The target was the TRM112-like protein, a small subunit that partners with several methyltransferases.

Target sequence: MKLLTHNMLTSKCMKGVTVGYPLKINAFDVKVSEVDFNPEFVSRIIPKLDWNVLYNAAESIGQVEDMPKSIVDDYENNTDFLKKVHRVLLEVEVINGELVCPETGRKFPISNGIPNMLLNEDEV

The starting binder was a nanobody of 115 residues: QLQLVESGGGLVQAGGSMRLSCAASRNIAGFLVGWHRQAPGKQRELVAKILLNATDYADSVKGRFTISRDNTKNTVYLQMNSLKVEDTAVYYCAAFDLETGLDYWGQGTQVTVSS

Computed backbone of the complex, before any changes:
Amino acid sequence: MKLLTHNMLTSKCMKGVTVGYPLKINAFDVKVSEVDFNPEFVSRIIPKLDWNVLYNAAESIGQVEDMPKSIVDDYENNTDFLKKVHRVLLEVEVINGELVCPETGRKFPISNGIPNMLLNEDEV
Amino acid sequence: QLQLVESGGGLVQAGGSMRLSCAASRNIAGFLVGWHRQAPGKQRELVAKILLNATDYADSVKGRFTISRDNTKNTVYLQMNSLKVEDTAVYYCAAFDLETGLDYWGQGTQVTVSS
């Protein structure tokens, strides 16, 4: 699971859940792999992110490094900043772990980099 | 390039049901797909979204509307039950590609709920 995907996932569809974002990450296996840098993609994605959620997620799995706590001004022209975002967003991957609903503690497994968000009929 | 085509809109009585379809021109299984609506004189609002079978709904439709997907048909659905006059709007399908960062929008389908 890439942290971009984590930023977009919620458990609010669960019965009785009002606070289902962000999901907590329990990472069992984290891999960092090279991905070709695309600054246009990173620039498009940044406005769609909850930055605090991304920062806290990266920190919780030991991958925040020197990432700024806030989006820098004029980030489209800041290659060093875009590379930091690129690494955290796309190169860091949780291969095995769990996503946890912040309200109920319901666990969703991550296996081979793929979160399983399927719910039982009685959970919806 | 991705094309989205909404269908299934029309006229329905209050308390009735209707199913909207969003047919994609190619595979959208990894996309964040949403239904939005715009009522006359109002701003466009998110109604429902789906990513990797995780779903979310606007408070005004939770319990009445269900978003689902059939990846074999590249289609996302919105099942609308217990329709109200307030649900009258143009409904748009939108897909966000997490790999490219690009958004795609359909042309919209009109839903009219009569009392």

The target site included helical residues (Leu4, Thr5, Met8, Phe41, Arg44, Ile45 and Lys48) and loops spanning Leu9 to Val17 and Pro115 to Leu118. The binder's CDR2 loop lay mainly against the target's loops, and its CDR3 against the helices. Numbering is sequential along each chain and follows no antibody scheme. All structures and binding outcomes here were computed, and none was measured. Each candidate was made from the best design so far, called the baseline, and compared with it.

## Candidate 1: Gly101Lys

Gly101 in CDR3 only grazed the target's Phe41 and Arg44. With Gly101Lys in place, the binder was predicted to bind far worse, and the edit was dropped. No reliable pose emerged. A long, positive side chain may have lacked room beside the helix or been repelled by Arg44.

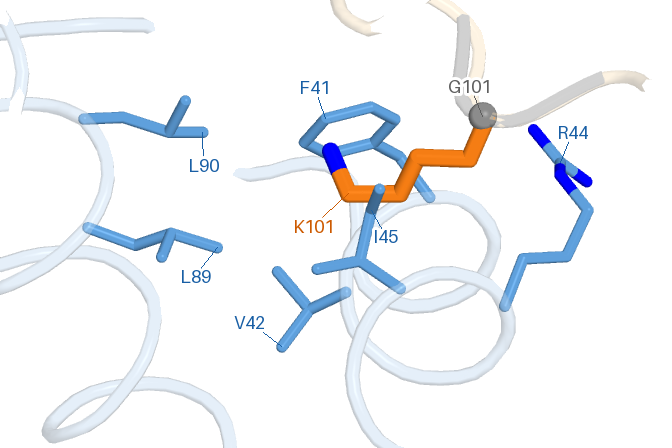
Gly101Lys laid onto the earlier pose near target Phe41, Arg44 and Ile45, with the old residue gray, the new one orange and target residues blue. Each close-up shows one of several predicted models, with close polar atoms joined by dashes; only those that persist from model to model count as bonds in the text.

## Candidate 2: Val33Thr/Ala54Met/Thr100Asp

In the binder, Val33 had no stable target contact, Ala54 rested on the target's Met117, and the backbone of Thr100 hydrogen-bonded to the target's Arg44. The predicted effect of Val33Thr/Ala54Met/Thr100Asp was favorable, and this became the baseline.

Met54 reached target Leu9, Thr10, Ser11, Cys13, Met117 and Leu119, while Thr33 and Asp100 behaved like their predecessors. Binder Leu52, Asn53 and Asp56 lost some packing. Methionine may have helped by bridging the target's loops, although its contribution was not isolated.

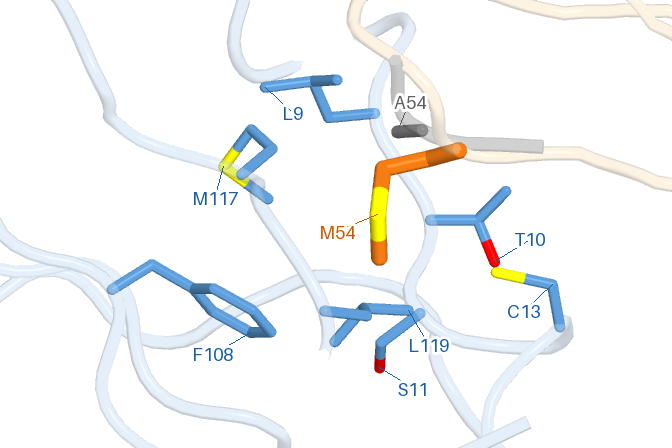
Ala54Met among target Leu9, Thr10, Ser11, Cys13, Met117 and Leu119.

## Candidate 3: Asn53Thr/Phe96Leu/Gly101Ala

Binder Asn53 brushed target Met117, Phe96 lay against target Ile45 and Lys48, and the Gly101 backbone now hydrogen-bonded to target Arg44. Asn53Thr/Phe96Leu/Gly101Ala was expected to weaken binding and was not kept.

Thr53 bonded to the Met117 backbone, and Ala101 pressed against target Phe41, Arg44 and Ile45 without glycine's hydrogen bond. Leu96 kept Lys48 but lost Ile45. Removing the aromatic ring or crowding the helix could each have been responsible.

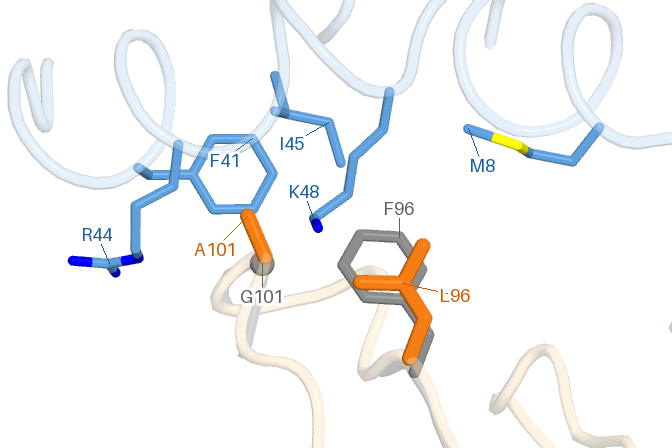
Gly101Ala and Phe96Leu beside target Phe41, Arg44, Ile45 and Lys48.

## Candidate 4: Thr55Leu

Thr55 in CDR2 made only glancing contact with the target's Thr10, Lys12 and Cys13. Under Thr55Leu, predicted affinity went up, and the edit joined the baseline.

Leu55 itself merely brushed Cys13, so its own contacts did not explain the gain. Nearby, binder Leu52 settled onto target Pro115, and Asn53 onto target Met117 and Leu118, while some packing on target Met8, Leu9 and Ser11 disappeared. The benefit may have come from reseating CDR2.

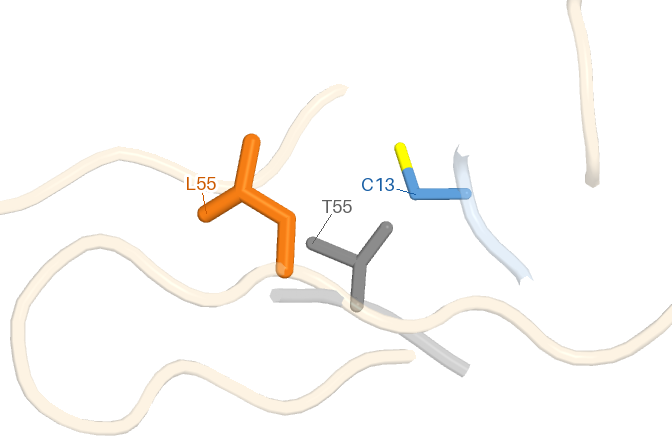
Thr55Leu beside target Cys13.

## Candidate 5: Leu52Glu

Binder Leu52 rested on the target's Pro115. Once Leu52Glu was made, the binder was predicted to grip more loosely than the baseline, so leucine stayed. Glu52 found no lasting contact, and binder Met54 and Asp56 both came away from target Thr10. The nonpolar proline ring probably offered a carboxylate nothing to replace its surrounding water.

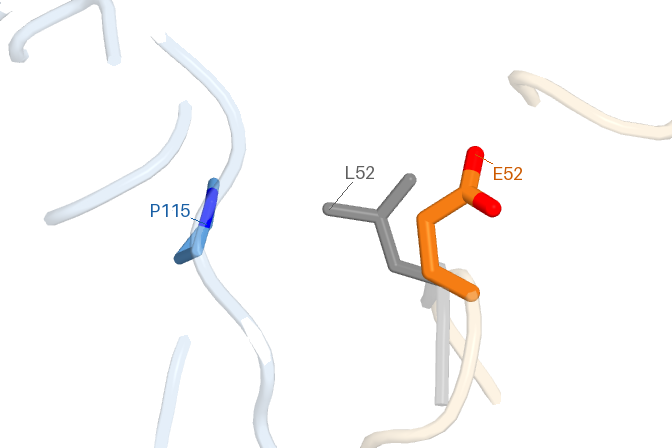
Leu52Glu beside target Pro115.

## Candidate 6: Asn53Gln

Binder Asn53 hydrogen-bonded to target Asn116 and to the backbone of Met117 and Leu118, also packing against the latter pair. With Asn53Gln in place, predicted binding was about the same, and the baseline stood. Gln53 lost the Asn116 bond but retained the rest, suggesting that this bond was dispensable.

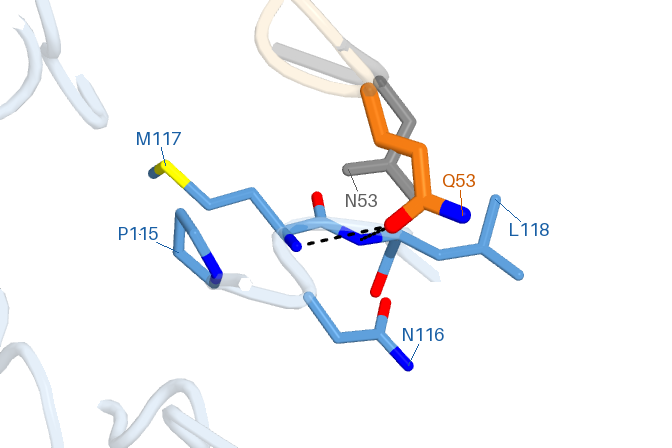
Asn53Gln beside target Asn116, Met117 and Leu118.

## Candidate 7: Leu32Gly

Leu32 in CDR1 scarcely touched the target's Met8. The computed effect of Leu32Gly was strongly detrimental, and the edit was discarded.

Gly32 had no steady contact, while binder Leu51 and Phe96 gained packing on Met8, so the contacts did not account for the loss. Leucine may have braced the binding loops from within, a role that small, flexible glycine could not fill.

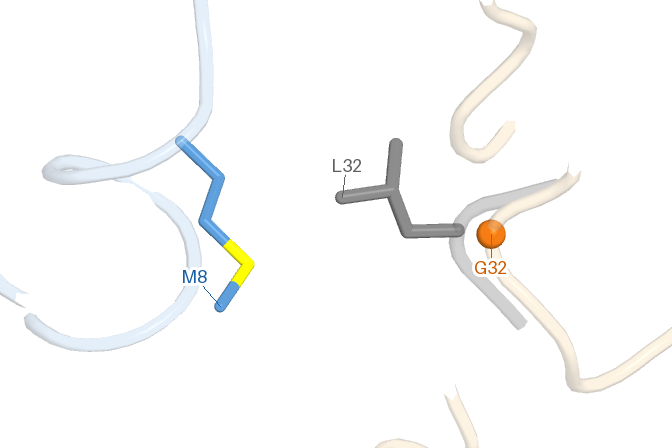
Leu32Gly beside target Met8.

## Candidate 8: Asn53Gln/Phe96Gln/Leu102Trp

Binder Asn53 engaged the target's Asn116 to Leu118 segment, Phe96 covered target Ile45 and Lys48, and Leu102 leaned on target Arg44. Asn53Gln/Phe96Gln/Leu102Trp was expected to weaken binding greatly and was set aside.

The binder could not be placed with confidence. Since Asn53Gln alone had been neutral, suspicion fell on the polar glutamine at 96, the bulky tryptophan at 102, or both.

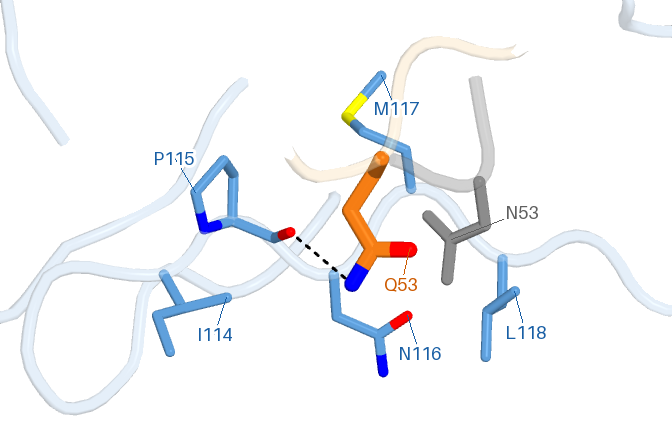
Asn53Gln with the target segment from Ile114 to Leu118.

## Candidate 9: Phe96Asp

The ring of binder Phe96 lay against the target's Ile45 and Lys48. Under Phe96Asp, modelled affinity fell sharply, and phenylalanine was retained.

Asp96 formed a salt bridge with Lys48, but the pose shifted. The binder gained packing on target Met8 and Leu9, while its Asn53 lost packing on Met117 and Leu118, and its Asp56 on Thr10. A charge pair apparently could not replace a broad hydrophobic contact.

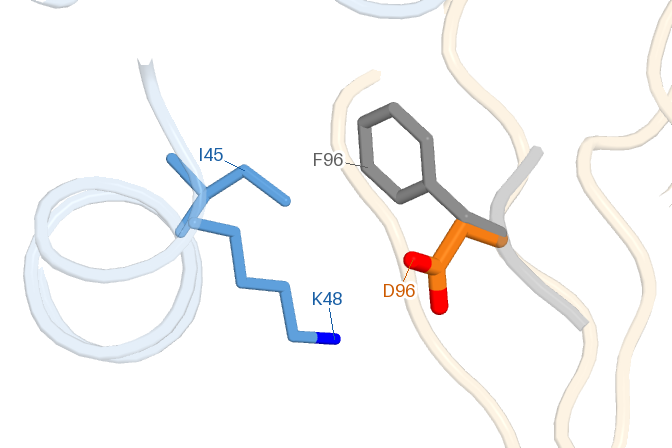
Phe96Asp near target Ile45 and Lys48, with the old binder laid onto the new pose.

## Candidate 10: Asn53Thr

Binder Asn53 still bonded to target Asn116 and the backbone of Met117 and Leu118. Once Asn53Thr was made, the binder was predicted to grip more tightly than the baseline, and the edit was carried forward.

Thr53 kept the Met117 backbone bond and the packing on Met117 and Leu118. Elsewhere, binder Leu51 regained target Met8, and framework Lys62 bonded to the backbone of target Met14. The compact, branched side chain may have seated the loop better. The result also suggested that Candidate 3 had suffered from its CDR3 edits.

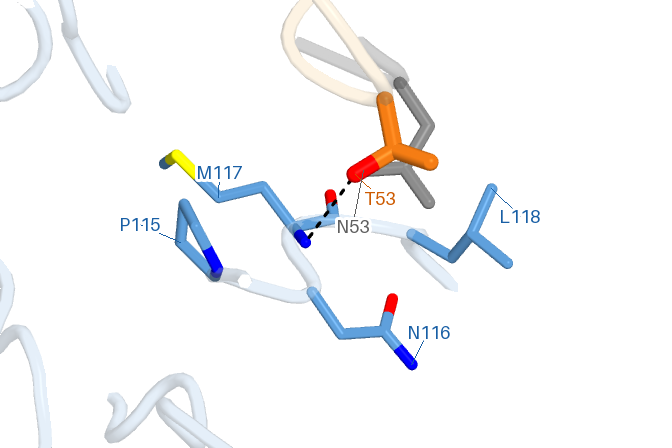
Asn53Thr beside target Asn116, Met117 and Leu118.

## Candidate 11: Asp100Tyr/Gly101Ile/Leu102Ile

Binder Asp100 and Leu102 met target Arg44 through a backbone hydrogen bond and packing, respectively, while Gly101 skimmed the same helix. With Asp100Tyr/Gly101Ile/Leu102Ile in place, predicted binding was far worse, and the baseline remained.

Tyr100 and Ile101 both packed on target Phe41, and Ile101 also on Arg44 and Ile45. However, Ile102 hardly reached Arg44, and CDR2 lost packing on target Met8 and Thr10. Added bulk in CDR3 may have levered CDR2 away, though no single edit could be blamed.

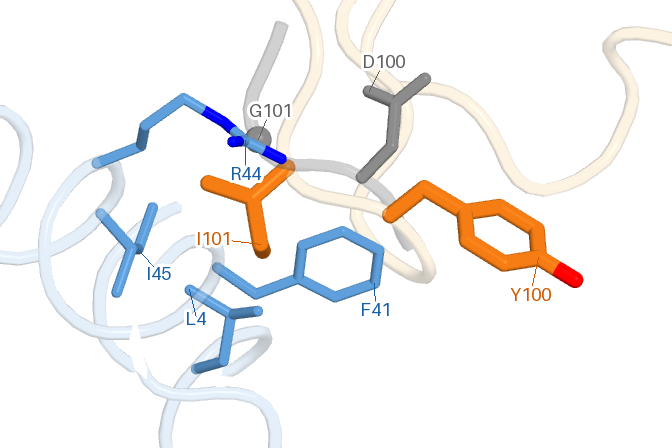
Gly101Ile and Asp100Tyr near target Phe41, Arg44 and Ile45.

## Candidate 12: Leu32Arg/Leu52Val/Asp103Leu

Binder Leu32 grazed target Met8, Leu52 sat on target Pro115, and Asp103 formed a salt bridge with target Lys48. The predicted effect of Leu32Arg/Leu52Val/Asp103Leu was severely detrimental, and the edits were dropped.

No dependable pose was obtained. A charge at 32, a shorter side chain at 52 and removal of the salt bridge were all plausible causes that could not be separated.

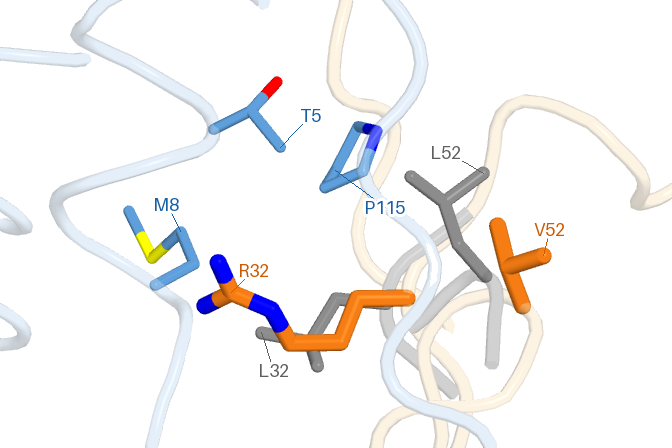
Leu32Arg and Leu52Val laid onto the earlier pose near target Thr5, Met8 and Pro115.

## Candidate 13: Asp100Thr

Binder Asp100 used its backbone to bond to target Arg44. Asp100Thr, a return to the starting residue, was expected to leave binding about as it was, so aspartate stayed. Thr100 made the same bond, suggesting that the gain in Candidate 2 owed little to this position.

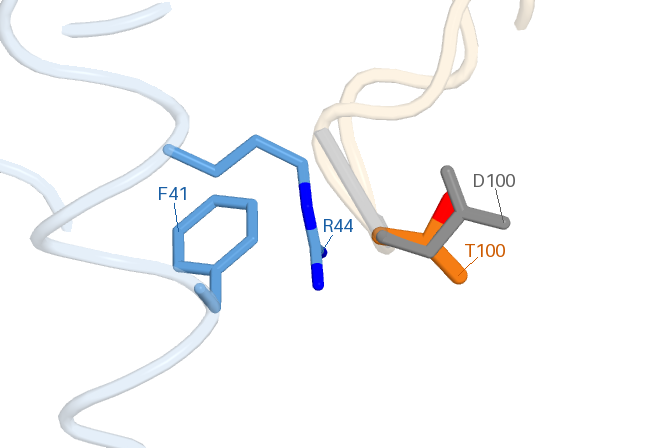
Asp100Thr beside target Phe41 and Arg44.

## Candidate 14: Asp100Glu

Asp100Glu lengthened the acidic side chain of the binder residue whose backbone bonded to target Arg44. Under this edit, predicted affinity held roughly steady, and the baseline was unchanged. Glu100 kept the bond but added no salt bridge. An interaction made by the main chain was presumably indifferent to the extra length.

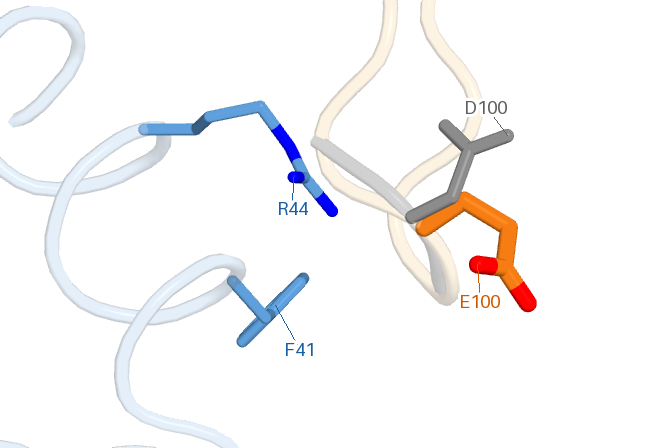
Asp100Glu beside target Phe41 and Arg44.

## Candidate 15: Leu102Tyr

Binder Leu102 lay along the target's Arg44. Once Leu102Tyr was made, the modelled grip was about as tight as the baseline's, and leucine was kept. Tyr102 preserved the packing and added a hydrogen bond to Arg44. That bond may have gained little because it merely replaced bonds to water.

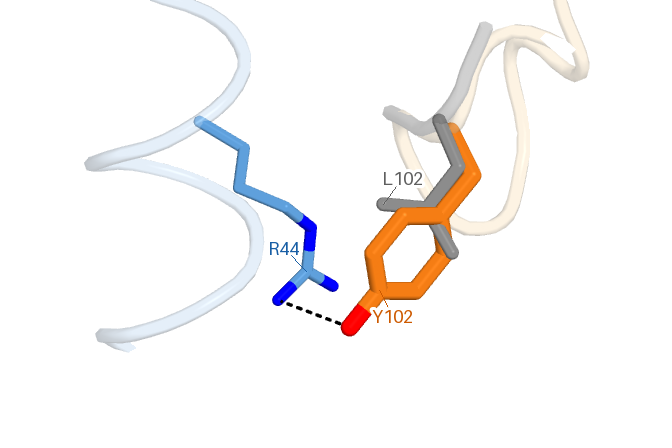
Leu102Tyr beside target Arg44.

## Candidate 16: Leu32Asp/Leu52Pro/Thr53Arg

Binder Leu32 lightly touched target Met8, Leu52 met target Pro115, and Thr53 held target Met117 and Leu118. With Leu32Asp/Leu52Pro/Thr53Arg in place, the binder was predicted to bind far worse, and the candidate was rejected.

Its pose was too uncertain to interpret. Proline might have distorted CDR2, and either new charge might have suited its largely nonpolar surroundings poorly.

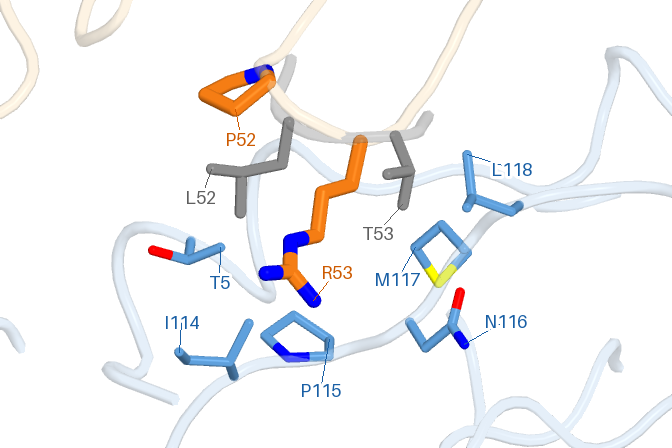
Thr53Arg and Leu52Pro near target Pro115, Asn116, Met117 and Leu118.

## Candidate 17: Gly101Glu

Binder Gly101 lay just within reach of target Phe41, Arg44, Ile45 and Lys48. The computed effect of Gly101Glu was strongly detrimental, so glycine stayed. No trustworthy pose resulted, despite a charge complementary to Arg44 and Lys48. Because lysine had fared similarly, limited space or a need for glycine's backbone flexibility seemed a likelier cause than the sign of the charge.

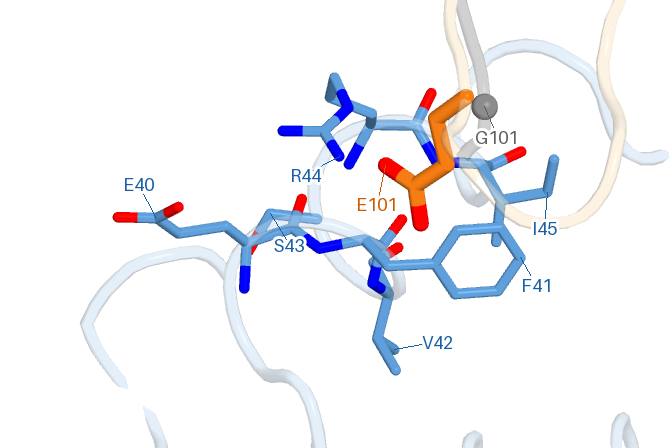
Gly101Glu laid onto the earlier pose near target Phe41, Arg44 and Ile45.

## The resulting design

The best design was Candidate 10, carrying Val33Thr/Asn53Thr/Ala54Met/Thr55Leu/Thr100Asp. It was predicted to bind far better than the starting nanobody, with a confidently modelled interface.

Final sequence: QLQLVESGGGLVQAGGSMRLSCAASRNIAGFLTGWHRQAPGKQRELVAKILLTMLDYADSVKGRFTISRDNTKNTVYLQMNSLKVEDTAVYYCAAFDLEDGLDYWGQGTQVTVSS

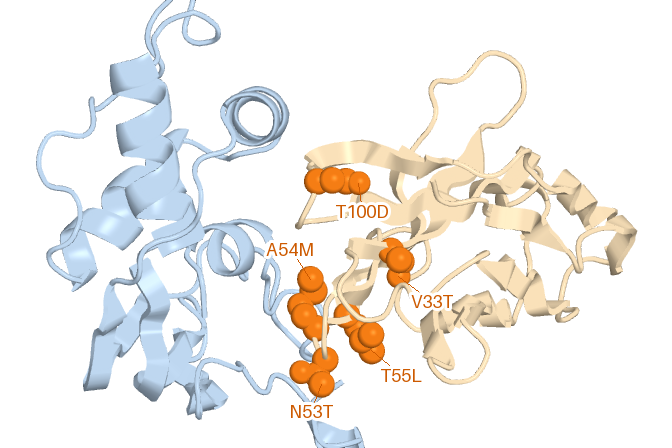
The final complex, with the target pale blue, the binder pale orange and side chains that differ from the start as orange spheres.

## What the predictions favored

Against the target's loops, the predictions favored a largely hydrophobic CDR2. Binder Leu51 covered target Met8 and Leu9, Leu52 covered Pro115, and Met54 spanned Leu9, Thr10 and Met117. At binder position 53, threonine bonding to the target backbone did better than either amide, and leucine at 55 seemed to help indirectly. Binder Asp56, Tyr57, Asp59 and Lys62 lined the target's Thr10 to Met14 stretch but were never edited.

Against the helices, the favored CDR3 placed Leu98 on target Leu4, aromatic Phe96 on Ile45 and Lys48, and acidic Asp103 opposite Lys48. Beside target Arg44, binder position 100 accepted threonine, aspartate or glutamate, and position 102 accepted leucine or tyrosine.

The predictions argued against giving binder position 101 a side chain, putting an acid in place of Leu52 or Phe96, or replacing Leu32, however slight its target contact. They favored preserving hydrophobic packing and the fit of both loops over adding an isolated salt bridge or hydrogen bond.